# Substitutions in a minibinder against a DUF1127 domain-containing protein

The target was a DUF1127 domain-containing protein from an unclassified Bradyrhizobium.

Target sequence: MKQRRTKRANSAQIFAFPSSRHCRIVAFIAAEMRKKSSLDEAEGYLIGHLDMEWSRLADLGITDTEIELHCRAFAKAAWQIVFKDHPTWGAA

Starting minibinder sequence: DLLLRVLRHLARYRRRARRRYAPPGASPEDRRRFERFLAILARQHPKLRRVPDARAAAELFRAAAREEPDPELREILEELAEDIAALA

Computed backbone of the complex, before any changes:
């Protein structure tokens, strides 16, 4: 049985995200994904980045729920850029 | 989303392994053990997209544990796999 902390959402300022730096990071990751030879390799690259991002945010004390929302939004934004430049991966 | 819930567990186990094997003053052997753990996790990233469910995702880590000669890393990989399987 997992222990629960009594503190929840008491650091709302942690959600003050995104920044221009963050948007540039999304674009950079998308550019790297686009260089991969297949959809599977591009997603593997993205998953690796999200894995490291999860760890970084957790070390800052951000809750798992908040990190999940961030990572989902990041992946959506990255794929939007990739599919704009590489639509055949999104179409059959 | 299964992928993101698996990543949650990877982050938890990475933090746990860092505290266990790479604290300040850690031996070179323990630091190598931590680095090996990170490499094992990273090798699973391309495969995680293709798993159909939590049981299959857990099997990636069970397979890694079976091949791992270090009993400490086998144990932590097996525990990780159990937590991932529980996402079913």
């Amino acid at each position: 049985m997992k222990q629960r902390r009594t503190k929840r959402a008491n650091s709302a300022q942690i959600f003050a995200f995104p920044s221009s730096r963050h948007c540039r990071i999304v674009a950079f990751i998308a550019a790297e994904m686009r260089k991969k030879s297949s959809l599977d390799e591009a997603e593997g690259y993205l998953i690796g980045h999200l894995d490291m991002e999860w760890s970084r945010l957790a070390d800052l004390g951000i809750t798992d729920t908040e990190i999940e929302l961030h990572c989902r939004a990041f992946a959506k934004a990255a794929w939007q850029i990739v599919f704009k430049d590489h639509p055949t991966w999104g179409a059959a | 989303d299964l992928l993101l819930r698996v990543l949650r567990h990877l982050a938890r186990y990475r933090r746990r392994a860092r505290r266990r094997y790479a604290p300040p003053g850690a031996s070179p052997e323990d630091r190598r053990r931590f680095e090996r753990f990170l490499a094992i996790l990273a090798r699973q990233h391309p495969k995680l997209r293709r798993v159909p469910d939590a049981r299959a995702a857990a099997e990636l880590f069970r397979a890694a544990a079976r091949e791992e000669p270090d009993p400490e890393l086998r144990e932590i990989l097996e525990e990780l796999a159990e937590d991932i399987a529980a996402l079913a």

All structures and binding effects described here were computed, and none was measured.

## The binder helices around target D51

The first round made the substitution L41V in helix 2 of the binder, and predicted binding was improved. L41 had made no persistent contact with the target, while the shorter, branched valine just grazed target D51. So faint a contact does not explain the gain well. The variant with V41 became the template, the design on which the next substitution was made.

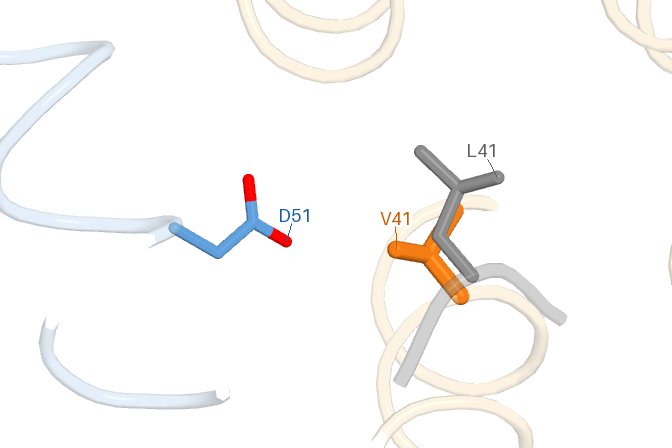
Binder substitution L41V near target D51, with the old side chain in gray, the new one in orange and the target residue in blue. In every panel, a dashed line is a polar contact in that particular model; the text goes by what most predictions agree on, which may be fewer bonds.

L7E, in binder helix 1, was predicted to be strongly deleterious. L7 had rested against target L50, D51 and W54, and with glutamate the binder could no longer be placed reliably on the target. A carboxylate here would probably be shielded from water by nonpolar groups and repelled by D51, so the template kept leucine.

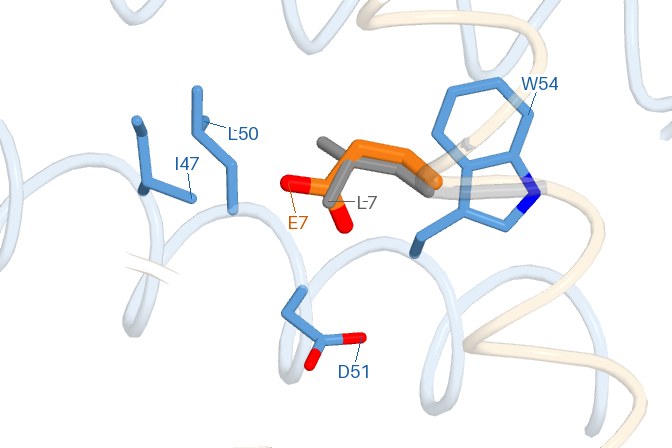
L7E overlaid on the template's pose, with target I47, L50, D51 and W54.

The next round tested R14G, and predicted binding was greatly reduced. Binder R14 had formed a salt bridge with target D51, hydrogen-bonded to the D51 backbone and to S55, and leaned against M52. The glycine variant yielded no dependable model of the complex. Glycine offers none of these side-chain interactions and also tends to destabilize helices, so both effects may have contributed. R14 was retained.

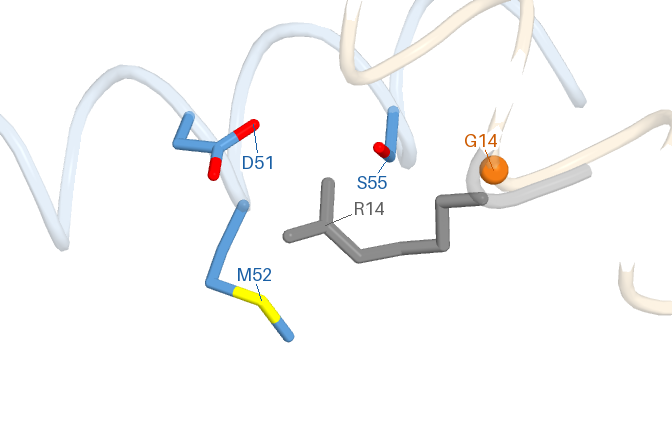
R14G overlaid on the template's pose, with target D51, M52 and S55.

With L10I, predicted binding was essentially unchanged. Binder L10 had lain against target D51, whereas isoleucine only brushed it, and binder A11 lost its contact with target S55. These contacts apparently mattered little, and the substitution was not carried forward.

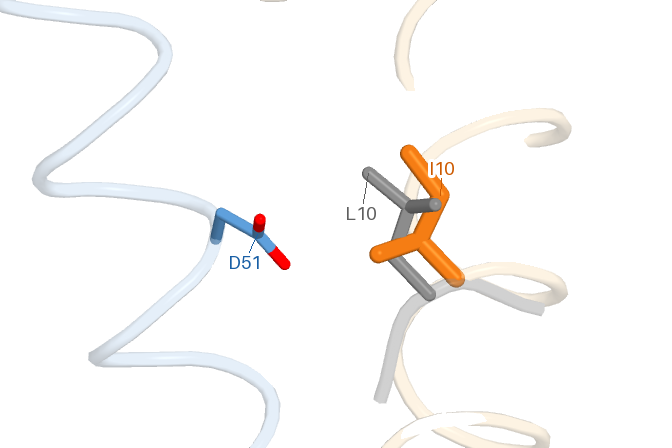
L10I beside target D51.

## The W54 patch, the D40 edge and helix 3

L4F, near the start of binder helix 1, was predicted to be beneficial. Leucine had contacted target W54, E68 and R72. Phenylalanine kept these partners and also reached C71, while binder D1 gained a salt bridge with target R72. The broad ring probably filled the space beside W54 more completely, and the aliphatic stretches of glutamate and arginine side chains can also shelter such a ring. F4 joined V41 in the template.

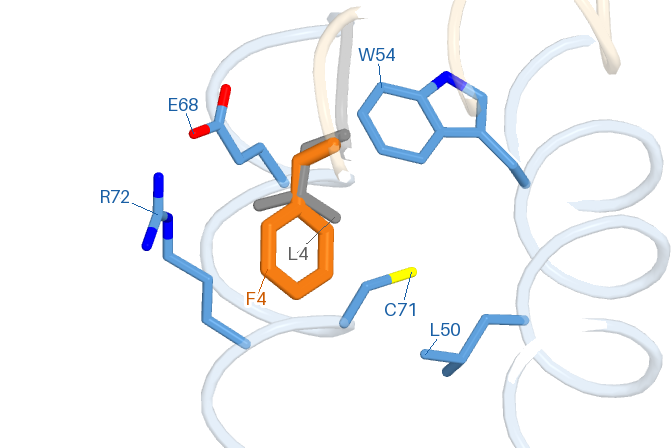
L4F among target L50, W54, E68, C71 and R72.

In binder helix 2, R50H was predicted to be neutral. The arginine's salt bridge with target D40 gave way to a hydrogen bond from histidine to the same residue. A hydrogen-bond donor thus seemed an adequate partner for this aspartate, but with no gain to show for the exchange, R50 stayed.

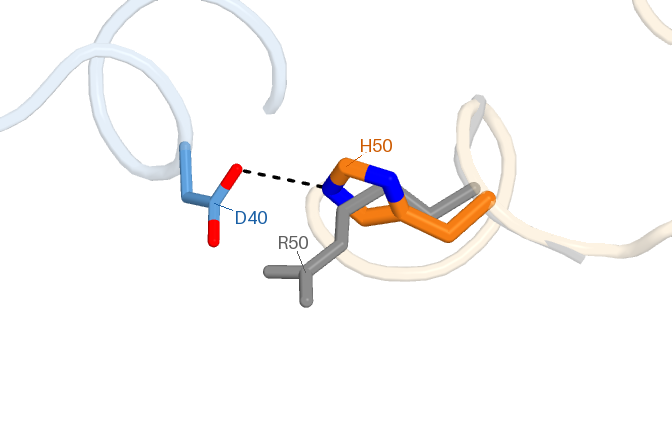
R50H beside target D40.

Predicted binding was sharply reduced by F4I. Isoleucine still touched target W54 and E68 but no longer reached C71 or R72. In helix 2, binder H45 also lost contact with target G44, and binder L48 with target I47. Since leucine had reached R72 from this position, hydrophobicity alone was evidently not enough: isoleucine branches close to the backbone and probably had the wrong shape for the patch. The template kept F4.

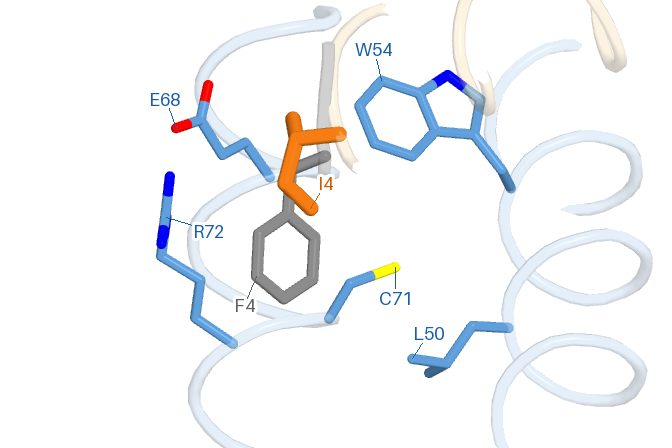
F4I among target L50, W54, E68, C71 and R72.

The substitution A56Q, in binder helix 3, left predicted binding about the same. Neither alanine nor glutamine made a lasting contact with the target, consistent with a position outside the interface. Alanine was kept.

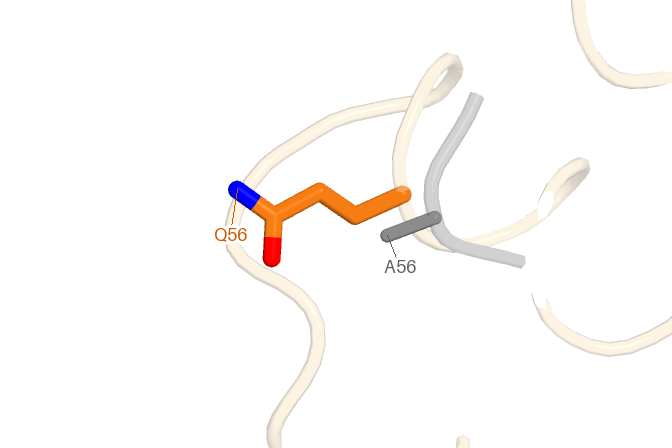
A56Q, with no target residue close enough to be drawn.

## The I47 surface and the neighboring W54 patch

H45W was predicted to be highly deleterious. Binder H45 had lain across target G44, I47, G48 and D51 and hydrogen-bonded to D51. Tryptophan preserved the hydrogen bond and the contacts with I47 and D51, but not those with the glycines.

The effects spread across the interface. Binder F4 gained contact with target L50, and binder R8 a salt bridge with target E68. Meanwhile, binder L10 parted from target D51, binder P46 from target G44, and binder R15 lost its salt bridge with target D59. Glycines let a neighboring helix approach closely, and the bulky indole may have obstructed that approach. The substitution was discarded.

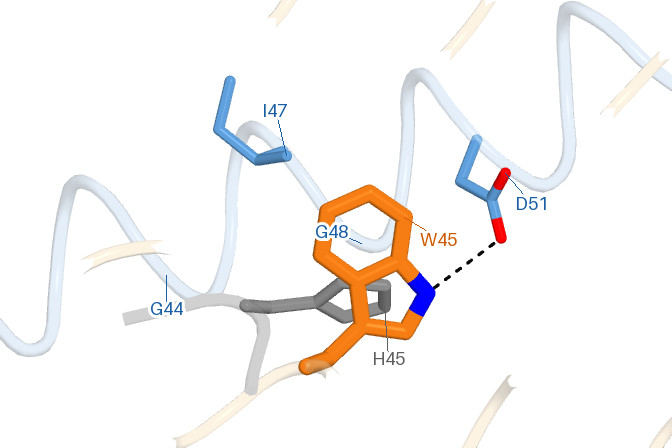
H45W against target G44, I47, G48 and D51.

The following round introduced L3Y, which greatly reduced predicted binding. Binder L3 had rested on target I47. Tyrosine kept that contact and extended to target E43, and binder R8 gained a salt bridge with target E68. The added contacts do not account for the loss, although a rigid aromatic ring may have fitted beside I47 less comfortably than leucine. L3 remained in the template.

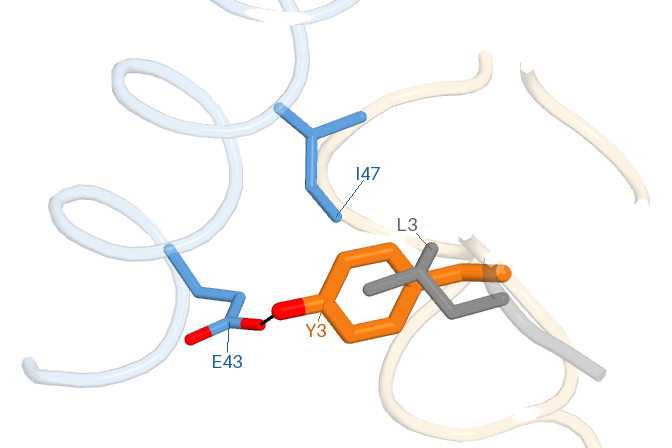
L3Y beside target E43 and I47.

L48E was predicted to be strongly deleterious. Binder L48 had also contacted target I47, but glutamate found no steady partner on the target. Binder L10 lost contact with target D51, and binder H45 with target G44 and G48, although the salt bridge from binder R8 to target E68 appeared again. A negative charge was probably ill suited to a nonpolar spot on an otherwise acidic surface, and it may have disturbed the binder's own packing. Leucine was retained.

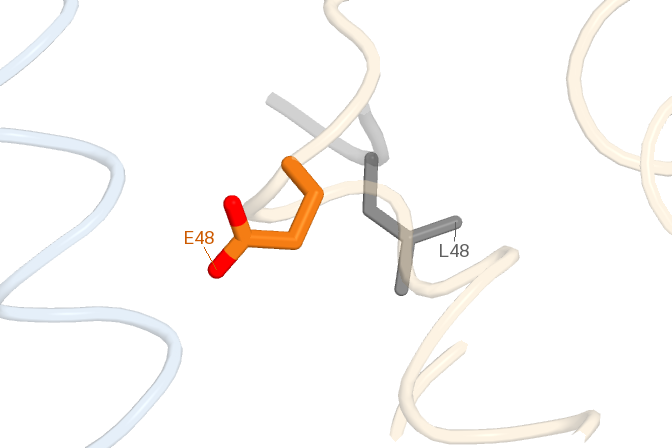
L48E, with the old binder overlaid on the new pose and no target residue close enough to be drawn.

With F4E, predicted binding was severely reduced. The binder's phenylalanine had nestled among target W54, E68, C71 and R72, and the glutamate variant had no reliable bound arrangement. Glutamate might in principle have paired with R72, but it removed the nonpolar ring and would have brought a like charge near E68. As with isoleucine, the result suggested a need for a large nonpolar side chain of suitable shape, and F4 stayed.

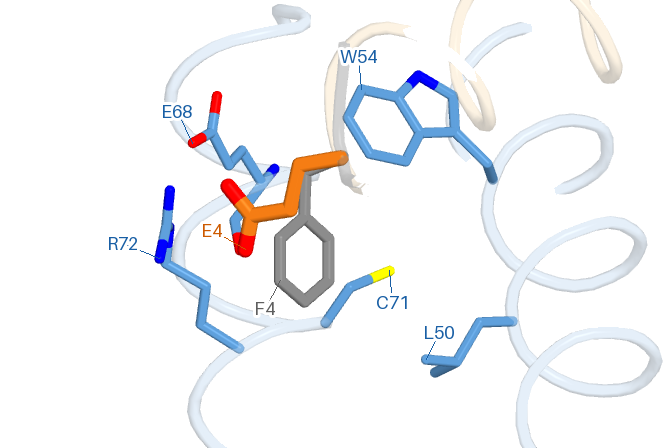
F4E overlaid on the template's pose, with target L50, W54, E68, C71 and R72.

## The rim near D64, D40 and I47

R8Y reduced predicted binding. Binder R8 had lain against target W54 and D64 while forming a salt bridge with D64. Tyrosine touched both residues but could not supply the charge, and a hydrogen bond gained between binder R14 and the backbone of target D51 did not compensate. Arginine probably suited this position because its long stem could cover the tryptophan while its tip paired with the aspartate. It was kept.

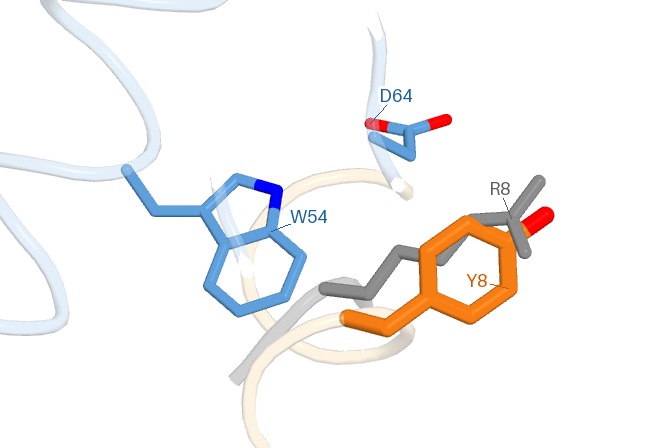
R8Y beside target W54 and D64.

The charge reversal R50E was predicted to be deleterious. In place of the salt bridge between binder R50 and target D40, it set a carboxylate close to that aspartate. Given that histidine had been tolerated, repulsion was a likelier cause than the loss of arginine itself. The template retained R50.

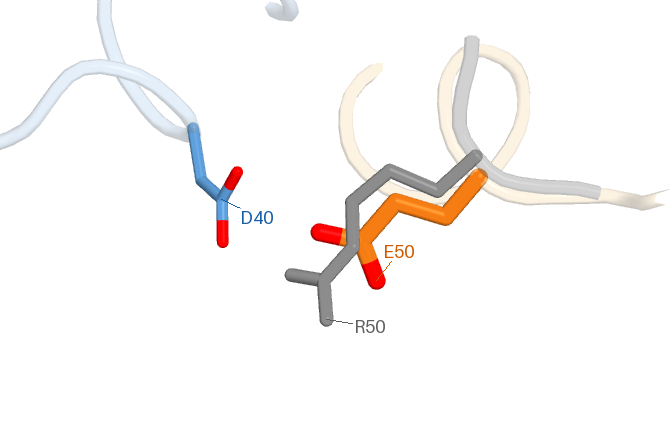
R50E beside target D40.

Predicted binding was greatly reduced by L3F. Like the binder's leucine, phenylalanine contacted target I47, so the contacts alone did not explain the outcome. Because tyrosine had also fared badly, the size or shape of the ring seemed more to blame than the tyrosine hydroxyl. The exchange favored at binder position 4 was thus disfavored just one residue away, and L3 was kept.

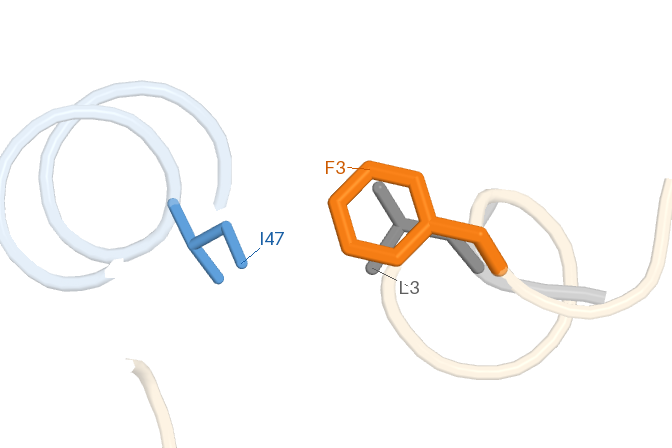
L3F beside target I47.

R8F was predicted to be deleterious. Phenylalanine maintained the binder's contacts with target W54 and D64 but gave up the salt bridge with D64, as tyrosine had. Together, these variants suggested that an aromatic ring beside W54 could not make up for the missing positive charge. R8 stayed in the template.

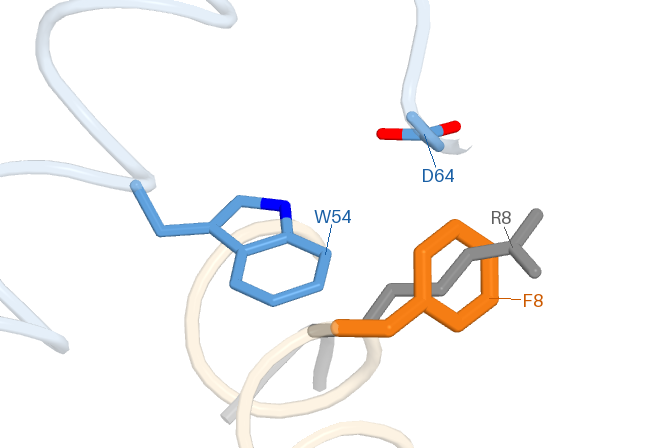
R8F beside target W54 and D64.

## Binder helix 2 and the loop that follows

The substitution H45K sharply reduced predicted binding. Lysine formed a salt bridge with target D51 but gave up the histidine's contacts with target G44, I47 and G48. Binder L10, P46 and L48 also lost their contacts with target D51, G44 and I47, respectively. Like tryptophan, the long lysine may have been hard to accommodate between the helices, and a complementary charge was not enough to offset that. It was not adopted.

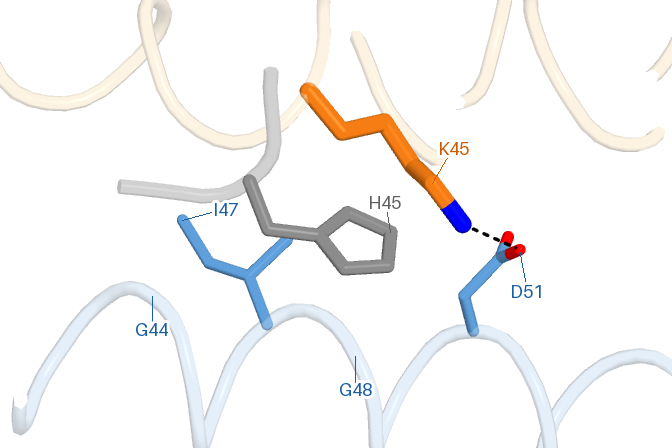
H45K near target G44, I47, G48 and D51.

V51A, in a binder loop, was predicted to be neutral. Neither side chain engaged the target consistently, so trimming the valine apparently cost nothing and added nothing. The template kept valine.

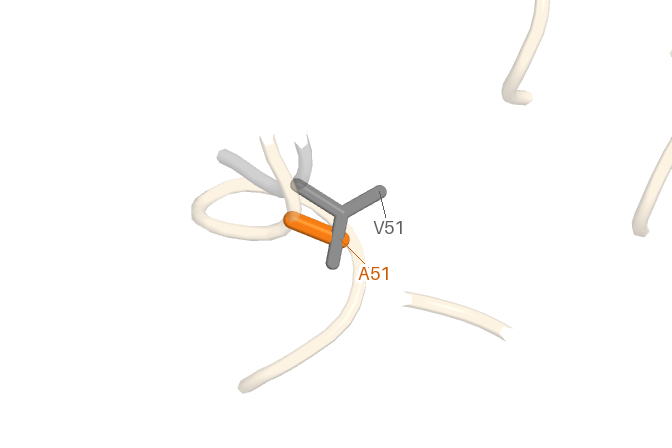
V51A, with no target residue close enough to be drawn.

With H45A, predicted binding was greatly improved. Alanine still touched target D51 but gave up the histidine's hydrogen bond to it, along with the contacts to target G44, I47 and G48. Binder L10 and L48 lost their contacts with target D51 and I47, and binder R49 lost its salt bridge with target E43. In exchange, R49 settled against target D40 and G44 and hydrogen-bonded to the D40 backbone.

A small side chain probably let helix 2 seat more favorably on the glycine-bearing face of the target. This reading also fitted the poor results with tryptophan and lysine, even though each had made a polar interaction with D51. A45 was carried into the template.

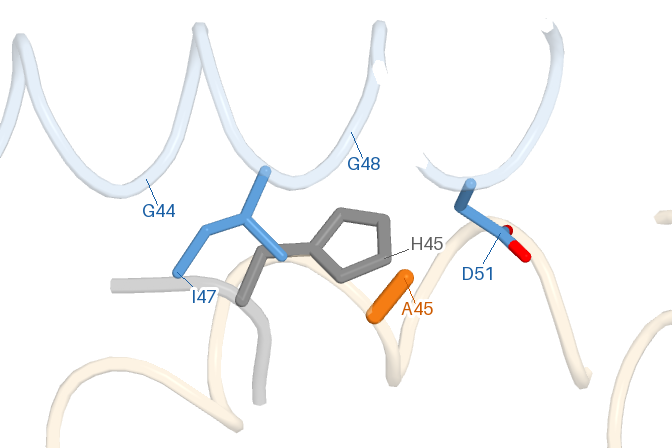
H45A near target G44, I47, G48 and D51.

## What the target wants from a binder

The best design overall combined L4F, L41V and H45A. Its predicted binding was greatly improved over the starting design, and its interface was modelled with confidence.

Final sequence: DLLFRVLRHLARYRRRARRRYAPPGASPEDRRRFERFLAIVARQAPKLRRVPDARAAAELFRAAAREEPDPELREILEELAEDIAALA

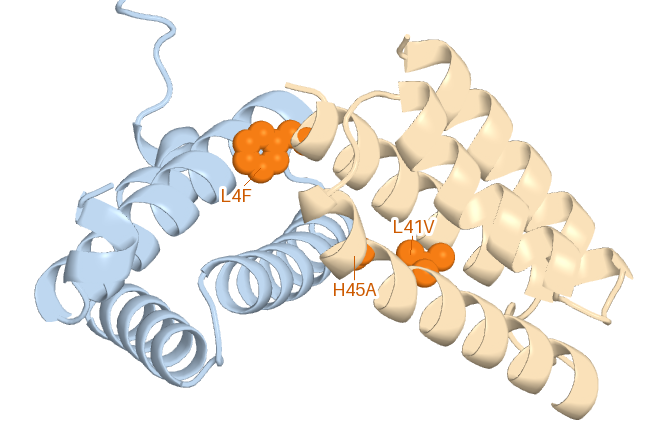
The whole final complex, with the target in pale blue, the binder in pale orange and the side chains that differ from the start as orange spheres.

The predictions favored a nonpolar core on binder helix 1, with a shape suited to each position. Phenylalanine at position 4 covered target W54, E68, C71 and R72, leucine at position 7 met target L50, D51 and W54, and leucine at position 3 rested on target I47. In binder helix 2, they favored a small side chain at position 45, opposite target D51. They also preferred valine to leucine at position 41 and leucine to glutamate at position 48, although neither residue had a steady target contact in the final model.

Around this core, the predictions favored positive side chains facing the target's acidic residues: binder R8 at target D64, binder R14 at target D51, and binder R50, or a histidine in its place, at target D40. The final model also paired binder R15 and R18 with target D59, binder R49 with target D40 and E41, and binder D1 with target R72, though these binder positions were never varied. The substitutions tried at binder positions 10, 51 and 56 made little difference.

The predictions disfavored glutamate at binder positions 4, 7, 48 and 50, aromatic rings at 3 and 8, isoleucine at 4, glycine at 14, and long or bulky side chains at 45. Overall, they favored filling the space beside target W54, leaving room near target G44 and G48, and meeting the surrounding aspartates with arginines.